# Nanobody recognition of an actinomycete universal stress protein

Target sequence: MAGKPQTVIAGIDGSEESGNALRWAAEYVQRVGGIVHAITVWSQPVQFGYRLPTPDAELETRARNSLETITEPVKAAYPDVDIRPRLVRGQIIDEFVGLTEQADLLVLGNKGHGAFTGMMVGSVALKLVHHAKCPVLVVR

Starting nanobody: QLQLVESGGGLVQAGGSMRLSCAASGTFNVHPNGWHRQAPGKQRELVAKINGGSTYYDDSVKGRFTISRDNTKNTVYLQMNSLKVEDTAVYYCAAFTLRDFGGDYWGQGTQVTVSS

Folding the sequences together gives this model.
């Protein structure tokens, strides 16, 4: 009954919902074995007529801090699970679609649309459900 | 074990062009997807990457370098035009993989030297 070790991606955007996604992924991998890649994708924001872009180094630092804020408590809660935080520069949809070619599961948070309606996924999650190359789980 | 083999490096005059190639063999579902470089005394830095239909370029090479991929040969290319002395470095091919419990794979590197 040896199961195939799972390669799981959890998408991290600094929200509580992405933290819930990571906890779910950690619990799953704890049972079935494998690795959780906690991934934040960052890029230069679109400029709106005025030309003062934030330096890449500053954007990367903000993304790293946001990723660590979400992942450190989860790593502490699941010390036996291999949770690997990673930063990826690029466009969110394109990068996750490419990464899902190498993954068994992509886990994403819902934007906290309230359990009573159960309805709205965020625009990133919706696009990834349509385009990912592996199963996608949206955690409420 | 994954083997990444770079080719195409060498000496070129400033303003010239050069094309690097990187072929991968060995492990399933591992595709070279990026180029990094390391100049003397500096840290290795990302030059270009390709993922799905999207490309990324460092600002110092935008408009001069083009990354492309031939999926039938599992090969990634870096076309380098309008070369500058500042582009002198060892260029490394990379493959990012999540399977087999994760790890980045690197080639041995190929020297590119741009003379003025």
């Amino acid at each position: 009954m040896a199961g195939k070790p799972q390669t799981v991606i959890a998408g991290i955007d600094g929200s509580e919902e992405s933290g819930n996604a990571l906890r779910w992924a950690a619990e799953y991998v704890q049972r079935v074995g494998g690795i959780v890649h906690a991934i934040t994708v960052w890029s230069q924001p679109v400029q709106f007529g005025y030309r003062l872009p934030t330096p890449d180094a500053e954007l990367e630092t903000r993304a790293r801090n946001s990723l660590e804020t979400i992942t450190e408590p989860v790593k502490a809660a699941y010390p036996d699970v291999d949770i690997r935080p990673r930063l990826v520069r690029g466009q969110i949809i394109d990068e996750f679609v490419g990464l899902t070619e190498q993954a068994d599961l992509l886990v994403l948070g819902n934007k906290g649309h309230g359990a009573f309606t159960g309805m709205m996924v965020g625009s990133v999650a919706l696009k990834l459900v349509h385009h990912a190359k592996c199963p996608v789980l949206v955690v409420r | 074990q994954l083997q990444l083999v770079e080719s195409g490096g060498g000496l070129v005059q400033a303003g010239g062009s050069m094309r690097l190639s990187c072929a991968a063999s060995g492990t399933f579902n591992v595709h070279p997807n990026g180029w990094h470089r390391q100049a003397p005394g500096k840290q290795r830095e990302l030059v270009a990457k390709i993922n799905g239909g999207s490309t990324y370029y460092d600002d110092s090479v935008k408009g001069r370098f083009t990354i492309s991929r031939d999926n039938t040969k599992n090969t990634v290319y870096l076309q380098m035009n309008s070369l500058k002395v500042e582009d002198t470095a060892v260029y490394y091919c990379a493959a990012f993989t999540l399977r087999d419990f994760g790890g980045d794979y690197w080639g041995q590197g190929t020297q590119v030297t741009v003379s003025s």

The site on this universal stress protein combined strand residues, including I9, H37, R84, R86 and R89, with a helix running through D94, E95, G98, L99 and Q102, and the loop residue D104. It offered both hydrophobic surface and charges of either sign.

All structures and effects reported here were computed, not measured. Numbering is sequential along each chain and follows no antibody scheme. Below, residues belong to the nanobody unless assigned to the target. Each mutant was built on and compared with the current lead, initially the starting nanobody.

## 1. Y56Q/L98N

Y56Q/L98N was predicted to be deleterious. In CDR2, Y56 had rested against target R89, while L98 in CDR3 nestled among target I9, H37, L99 and Q102. Polar replacements plausibly sacrificed this packing, but the mutant could not be placed reliably.

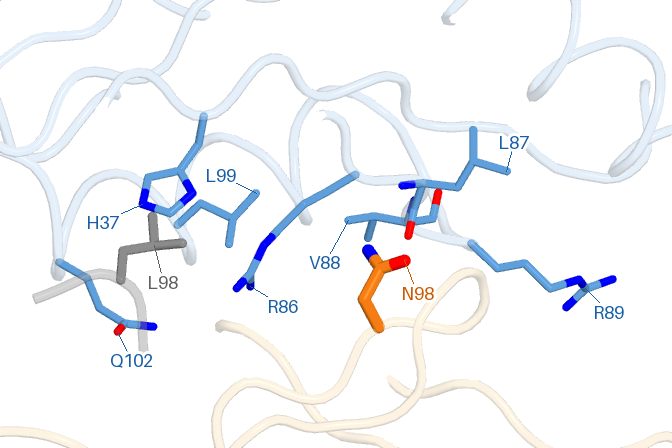
L98N overlaid on the earlier pose near target H37, L99 and Q102, with the old side chain gray, the new one orange and target residues blue. Only one of the repeated predictions is pictured each time, with dashes for its possible hydrogen bonds; the description keeps to bonds found in a majority of the models.

## 2. R99M/G103Q

R99M/G103Q came out behind in the prediction. In CDR3, R99 had formed a salt bridge with target D104, and G103 had grazed target R86. Methionine cannot pair charges and glutamine adds bulk; either could have mattered, and the mutant's pose was uncertain.

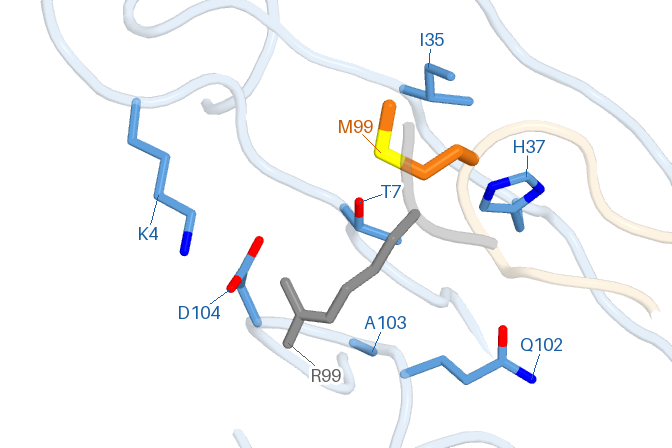
R99M overlaid on the earlier pose beside target Q102 and D104.

## 3. T97L/G102A

The modelled interface improved with T97L/G102A, which became the current lead. Leucine gave up the threonine's hydrogen bond to target Q102, keeping only marginal contact. A102 took over from F101 in bonding to target R84 through the backbone, suggesting a local adjustment of CDR3. This comparison could not apportion the credit.

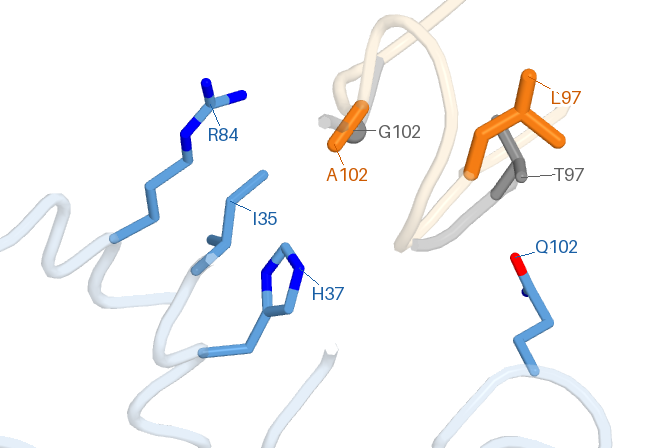
T97L and G102A with target I35, H37, R84 and Q102.

## 4. Y56F/R99L

With Y56F/R99L, the modelled interface deteriorated sharply. In the current lead, Y56 hydrogen-bonded to target R89, while R99 engaged target D104 and the backbone of target Q102. Removing the hydroxyl and guanidinium groups probably forfeited these bonds, although no dependable pose emerged.

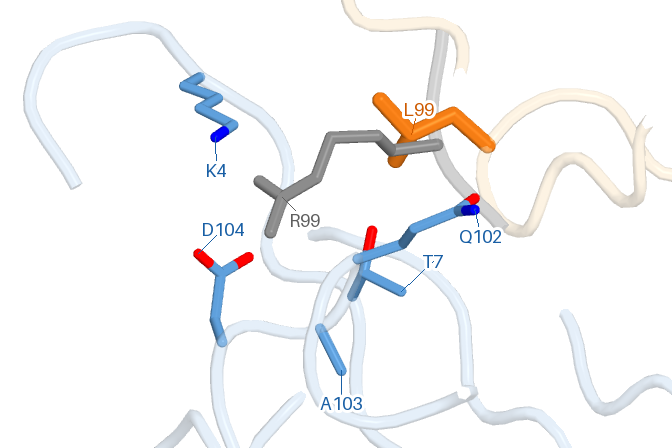
R99L near target K4, T7, Q102 and D104.

## 5. N51S

N51S fell behind in the prediction. Serine preserved this CDR2 position's hydrogen bond to target E95 and also packed against it, so the local contacts did not explain the result. Farther away, A102 lost its backbone bond to target R84.

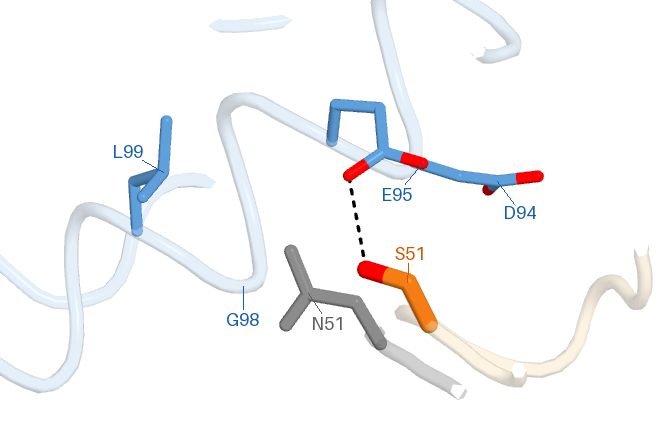
N51S beside target D94, E95, G98 and L99.

## 6. N29S/N33T

N29S/N33T was predicted to be beneficial, and both mutations were carried forward. Neither CDR1 position made persistent contact with the target before or afterward. An indirect effect on loop shape was conceivable, but the contacts offered no explanation.

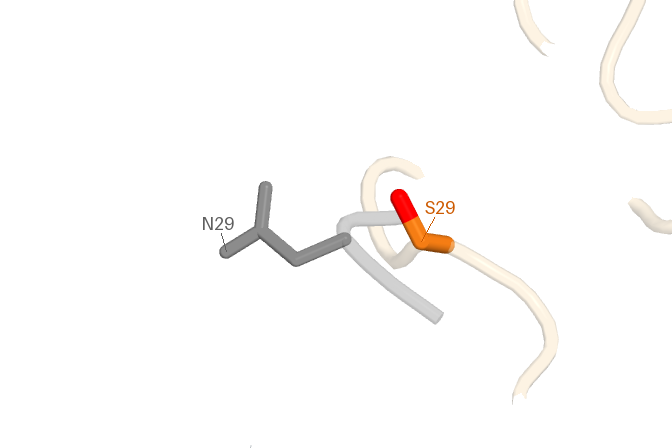
N29S, with no target residue near enough to be drawn.

## 7. F96I/A102G

The modelled interface deteriorated with F96I/A102G. Like phenylalanine, isoleucine lay against target R86 and L99, and it added a backbone bond to target Q102. Glycine, however, lost the backbone bond from position 102 to target R84. Either CDR3 change could have been responsible.

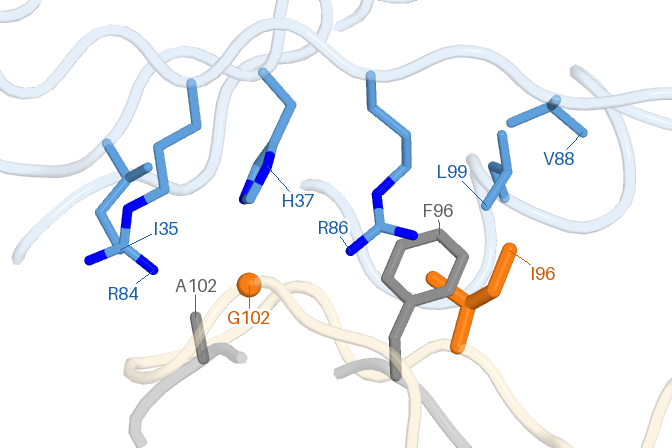
F96I and A102G with target H37, R84, R86 and L99.

## 8. A102G

A102G alone was also predicted to be deleterious. The backbone bond to target R84 again gave way to a glancing contact. Alanine restricts the main chain more than glycine does, and may have held it in a suitable bonding geometry.

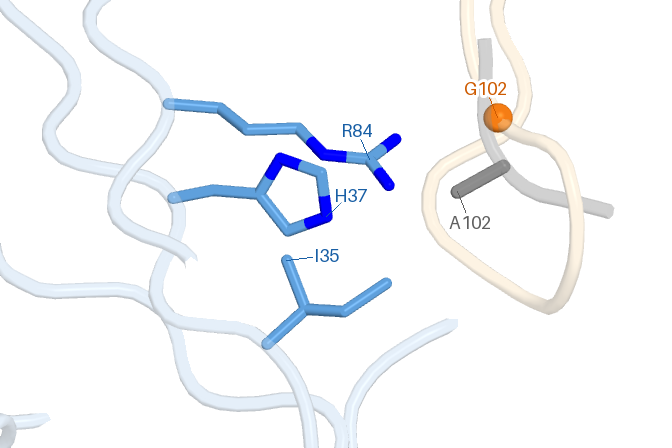
A102G near target I35, H37 and R84.

## 9. N51M/G103A

N51M/G103A came out far behind in the prediction. N51 had hydrogen-bonded to both side chain and backbone of target E95 while lying against target G98; G103 had only brushed target R84. Losing the amide was a plausible cause, but the pose was unresolved and alanine could have contributed.

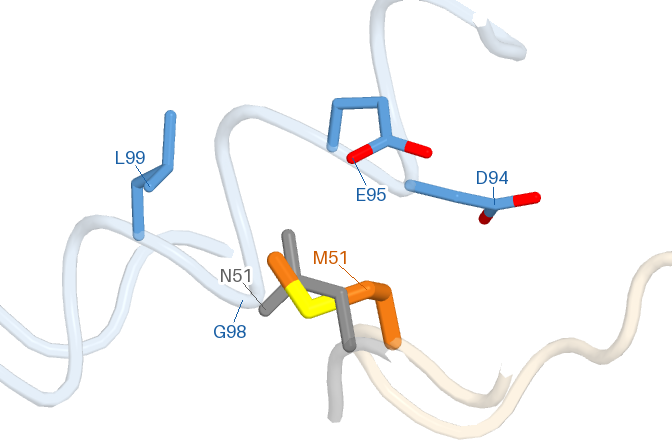
N51M beside target D94, E95, G98 and L99.

## 10. F96R/G103N

F96R/G103N was predicted to be strongly deleterious. Arginine would bring positive charge to where F96 had packed against target R86 and L99, and asparagine would need more room near target R84. Without a reliable pose, repulsion and crowding remained conjectures.

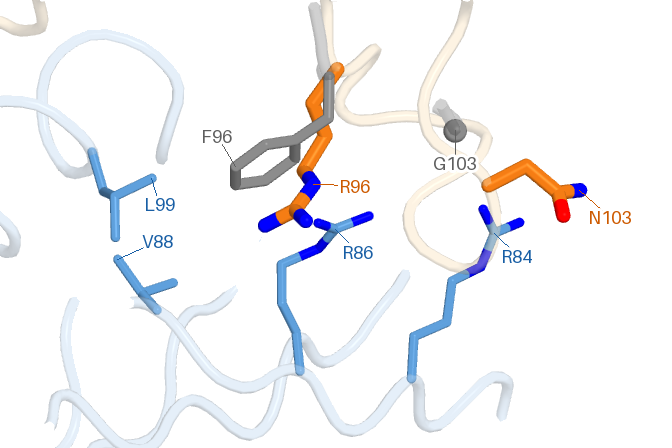
F96R and G103N overlaid on the earlier pose near target R84, R86 and L99.

## 11. N51G

N51G made the modelled interface deteriorate markedly. Glycine lost the hydrogen bonds to target E95 and the packing against target G98. S54 also stopped packing against target D94, and Y56 lost its bond to target R89, suggesting that asparagine helped seat CDR2 as a whole.

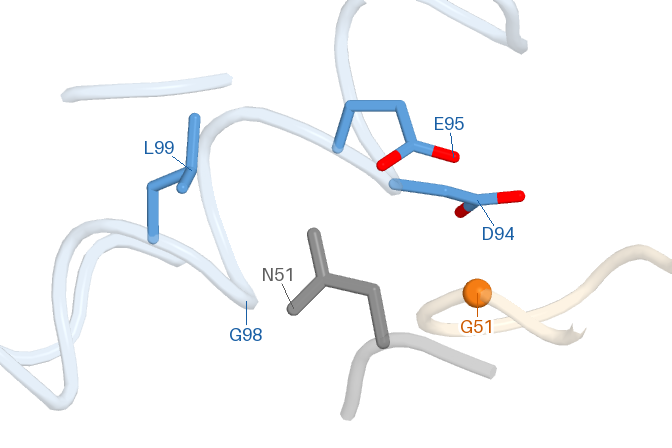
N51G with target D94, E95, G98 and L99.

## 12. L97T

Restoring threonine through L97T left the mutant far behind in the prediction. Leucine had scarcely touched target Q102, whereas T97 made a backbone bond to target R86, and D58 gained a salt bridge with target R89. The bond to target R84 shifted from A102 back to F101. These contacts did not readily explain the penalty; leucine may have favored a better CDR3 conformation.

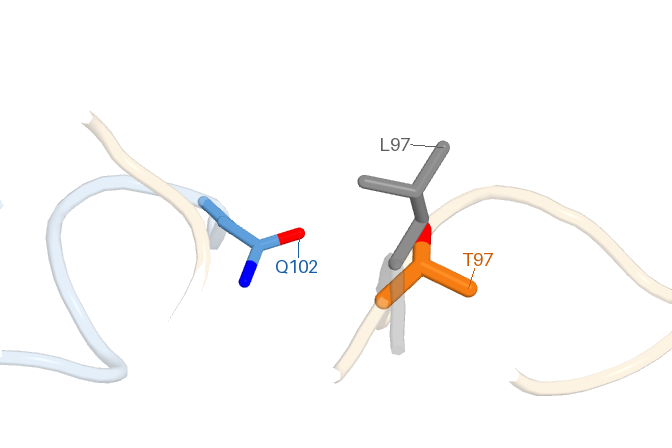
L97T beside target Q102.

## 13. N51D/Y56N

N51D/Y56N was predicted to be highly deleterious. Aspartate would put a negative charge where N51 had bonded to target E95, while the shorter N56 would lack the ring that met target R89. Both explanations were tentative, since the mutant could not be positioned with confidence.

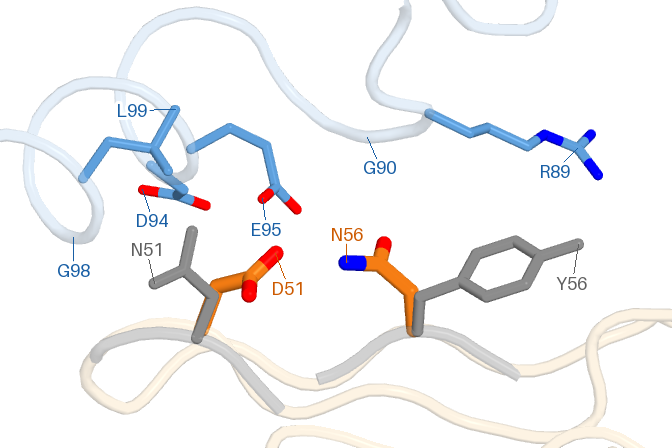
N51D and Y56N overlaid on the earlier pose near target R89, D94 and E95.

## 14. P32V

P32V came out ahead in the prediction and became the current lead. Valine touched target L99 less than proline had, but neighboring H31 gained a bond to the backbone of target G98 and packing against target E101. N51 added a bond to the backbone of target L99. Removing proline's constraint perhaps let CDR1 settle against the helix, outweighing CDR3's loss of a bond to target Q102 and packing against target T7.

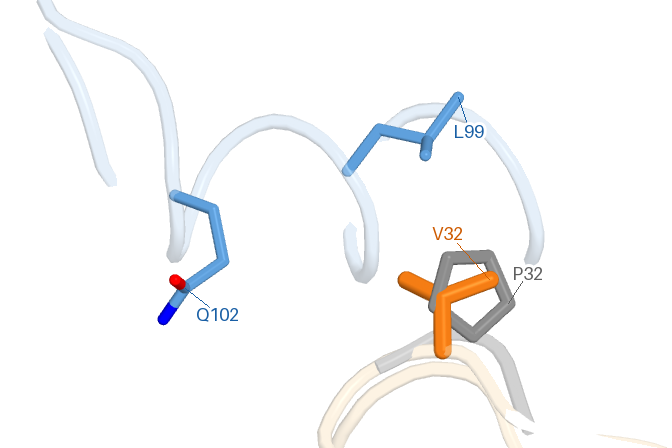
P32V near target L99 and Q102.

## 15. H31F/R99G

With H31F/R99G, the modelled interface deteriorated. Phenylalanine, lacking histidine's ring nitrogens, lost the bond to target G98 and only skimmed target Q102. Glycine made a backbone bond to target H37 but surrendered the salt bridge with target D104. Either loss could have accounted for the result.

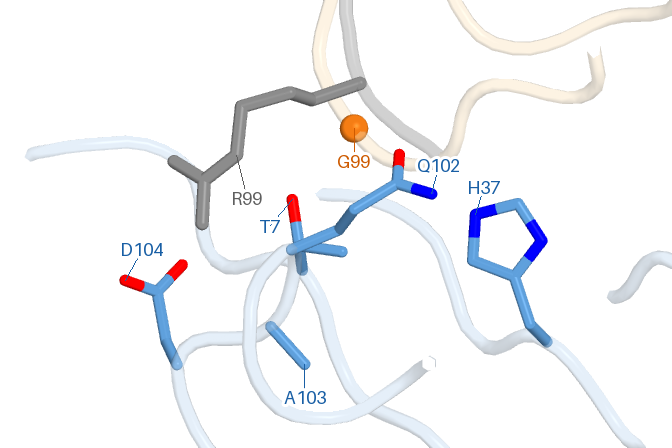
R99G with target H37, Q102 and D104.

## 16. G53Y

G53Y finished far behind in the prediction. Where glycine had hardly reached target E101, tyrosine hydrogen-bonded to it and packed against target V97, G98 and K133. However, N51 lost its bonds to target E95, and H31 its bond to target G98. The added bulk in CDR2 apparently displaced more valuable interactions.

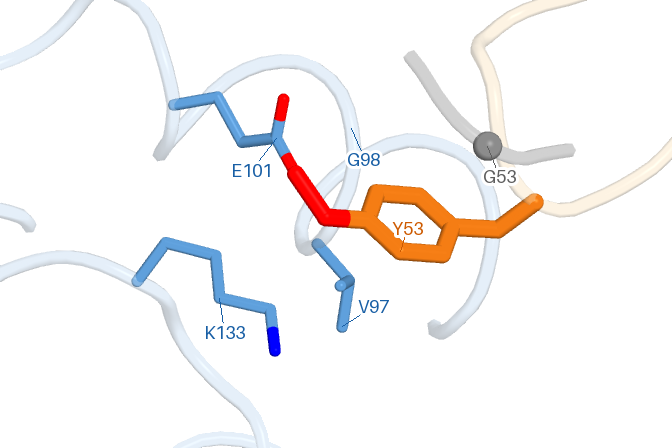
G53Y among target V97, G98, E101 and K133.

## 17. F96M/G103L

The modelled interface deteriorated greatly with F96M/G103L. Methionine retained packing against target R86 but not target H37 or L99, and new CDR3 backbone bonds did not compensate. L103, like glycine, made little contact with target R84. Losing the broad aromatic face was a likely cause, although leucine could have strained the loop.

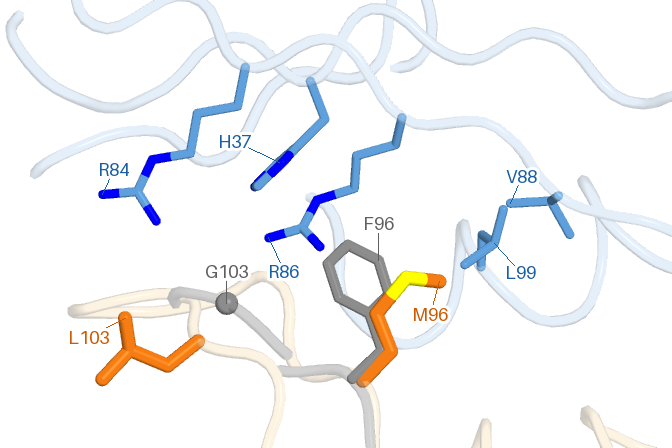
F96M and G103L with target H37, R84, R86 and L99.

## 18. R99Y

R99Y was predicted to be severely deleterious. Tyrosine leaned against target Q102 but lost arginine's bond to that residue's backbone and its salt bridge with target D104. H31 and N51 also lost bonds to the helix. This single mutation suggested a need for arginine's charge and hydrogen-bond donors, consistent with the double mutants carrying methionine, leucine or glycine here.

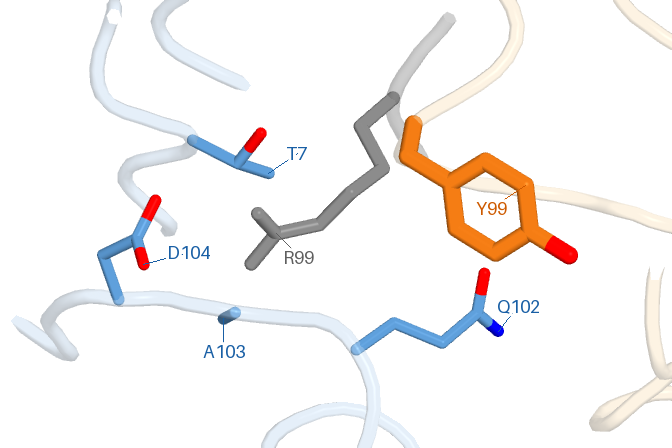
R99Y near target T7, Q102 and D104.

## The preferred design and its interface

The best design was mutant 14, which carried N29S/P32V/N33T/T97L/G102A and came out far ahead of the starting nanobody, with a confidently predicted interface.

Final sequence: QLQLVESGGGLVQAGGSMRLSCAASGTFSVHVTGWHRQAPGKQRELVAKINGGSTYYDDSVKGRFTISRDNTKNTVYLQMNSLKVEDTAVYYCAAFLLRDFAGDYWGQGTQVTVSS

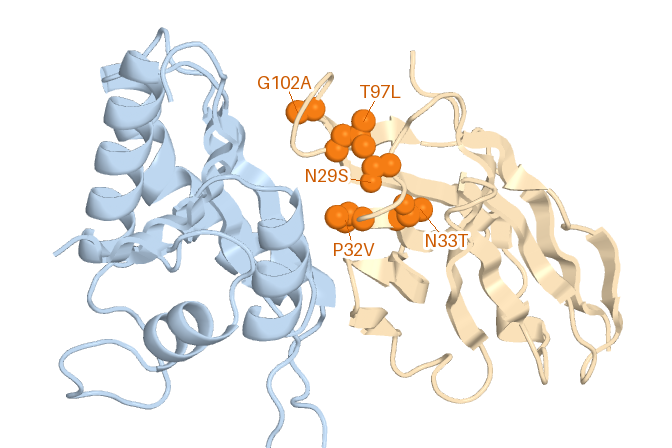
The final complex, with the target pale blue, the nanobody pale orange and side chains differing from the start as orange spheres.

In CDR3, the predictions favored an aromatic F96 against target H37, R86 and L99, and a hydrophobic L98 beside target I9, H37 and L99, although both positions were varied only in double mutants. Complementary charges flanked this patch: R99 paired with target D104, and the nanobody's own D104 with target R86.

Along the helix, the predictions favored hydrogen-bonding side chains, particularly N51 at target E95, supported by H31 at target G98. K49 supplied a salt bridge to target E95, and Y56 offered both a ring and a hydrogen bond to target R89. V32, L97, A102 and the S29/T33 pair were preferred despite little side-chain contact, possibly for their influence on loop shape.

The changes to avoid, by the same predictions, were shortening N51, removing the charge of R99, placing glycine at 102 or threonine at 97, and putting a bulky ring at 53, where new contacts came at the expense of established hydrogen bonds.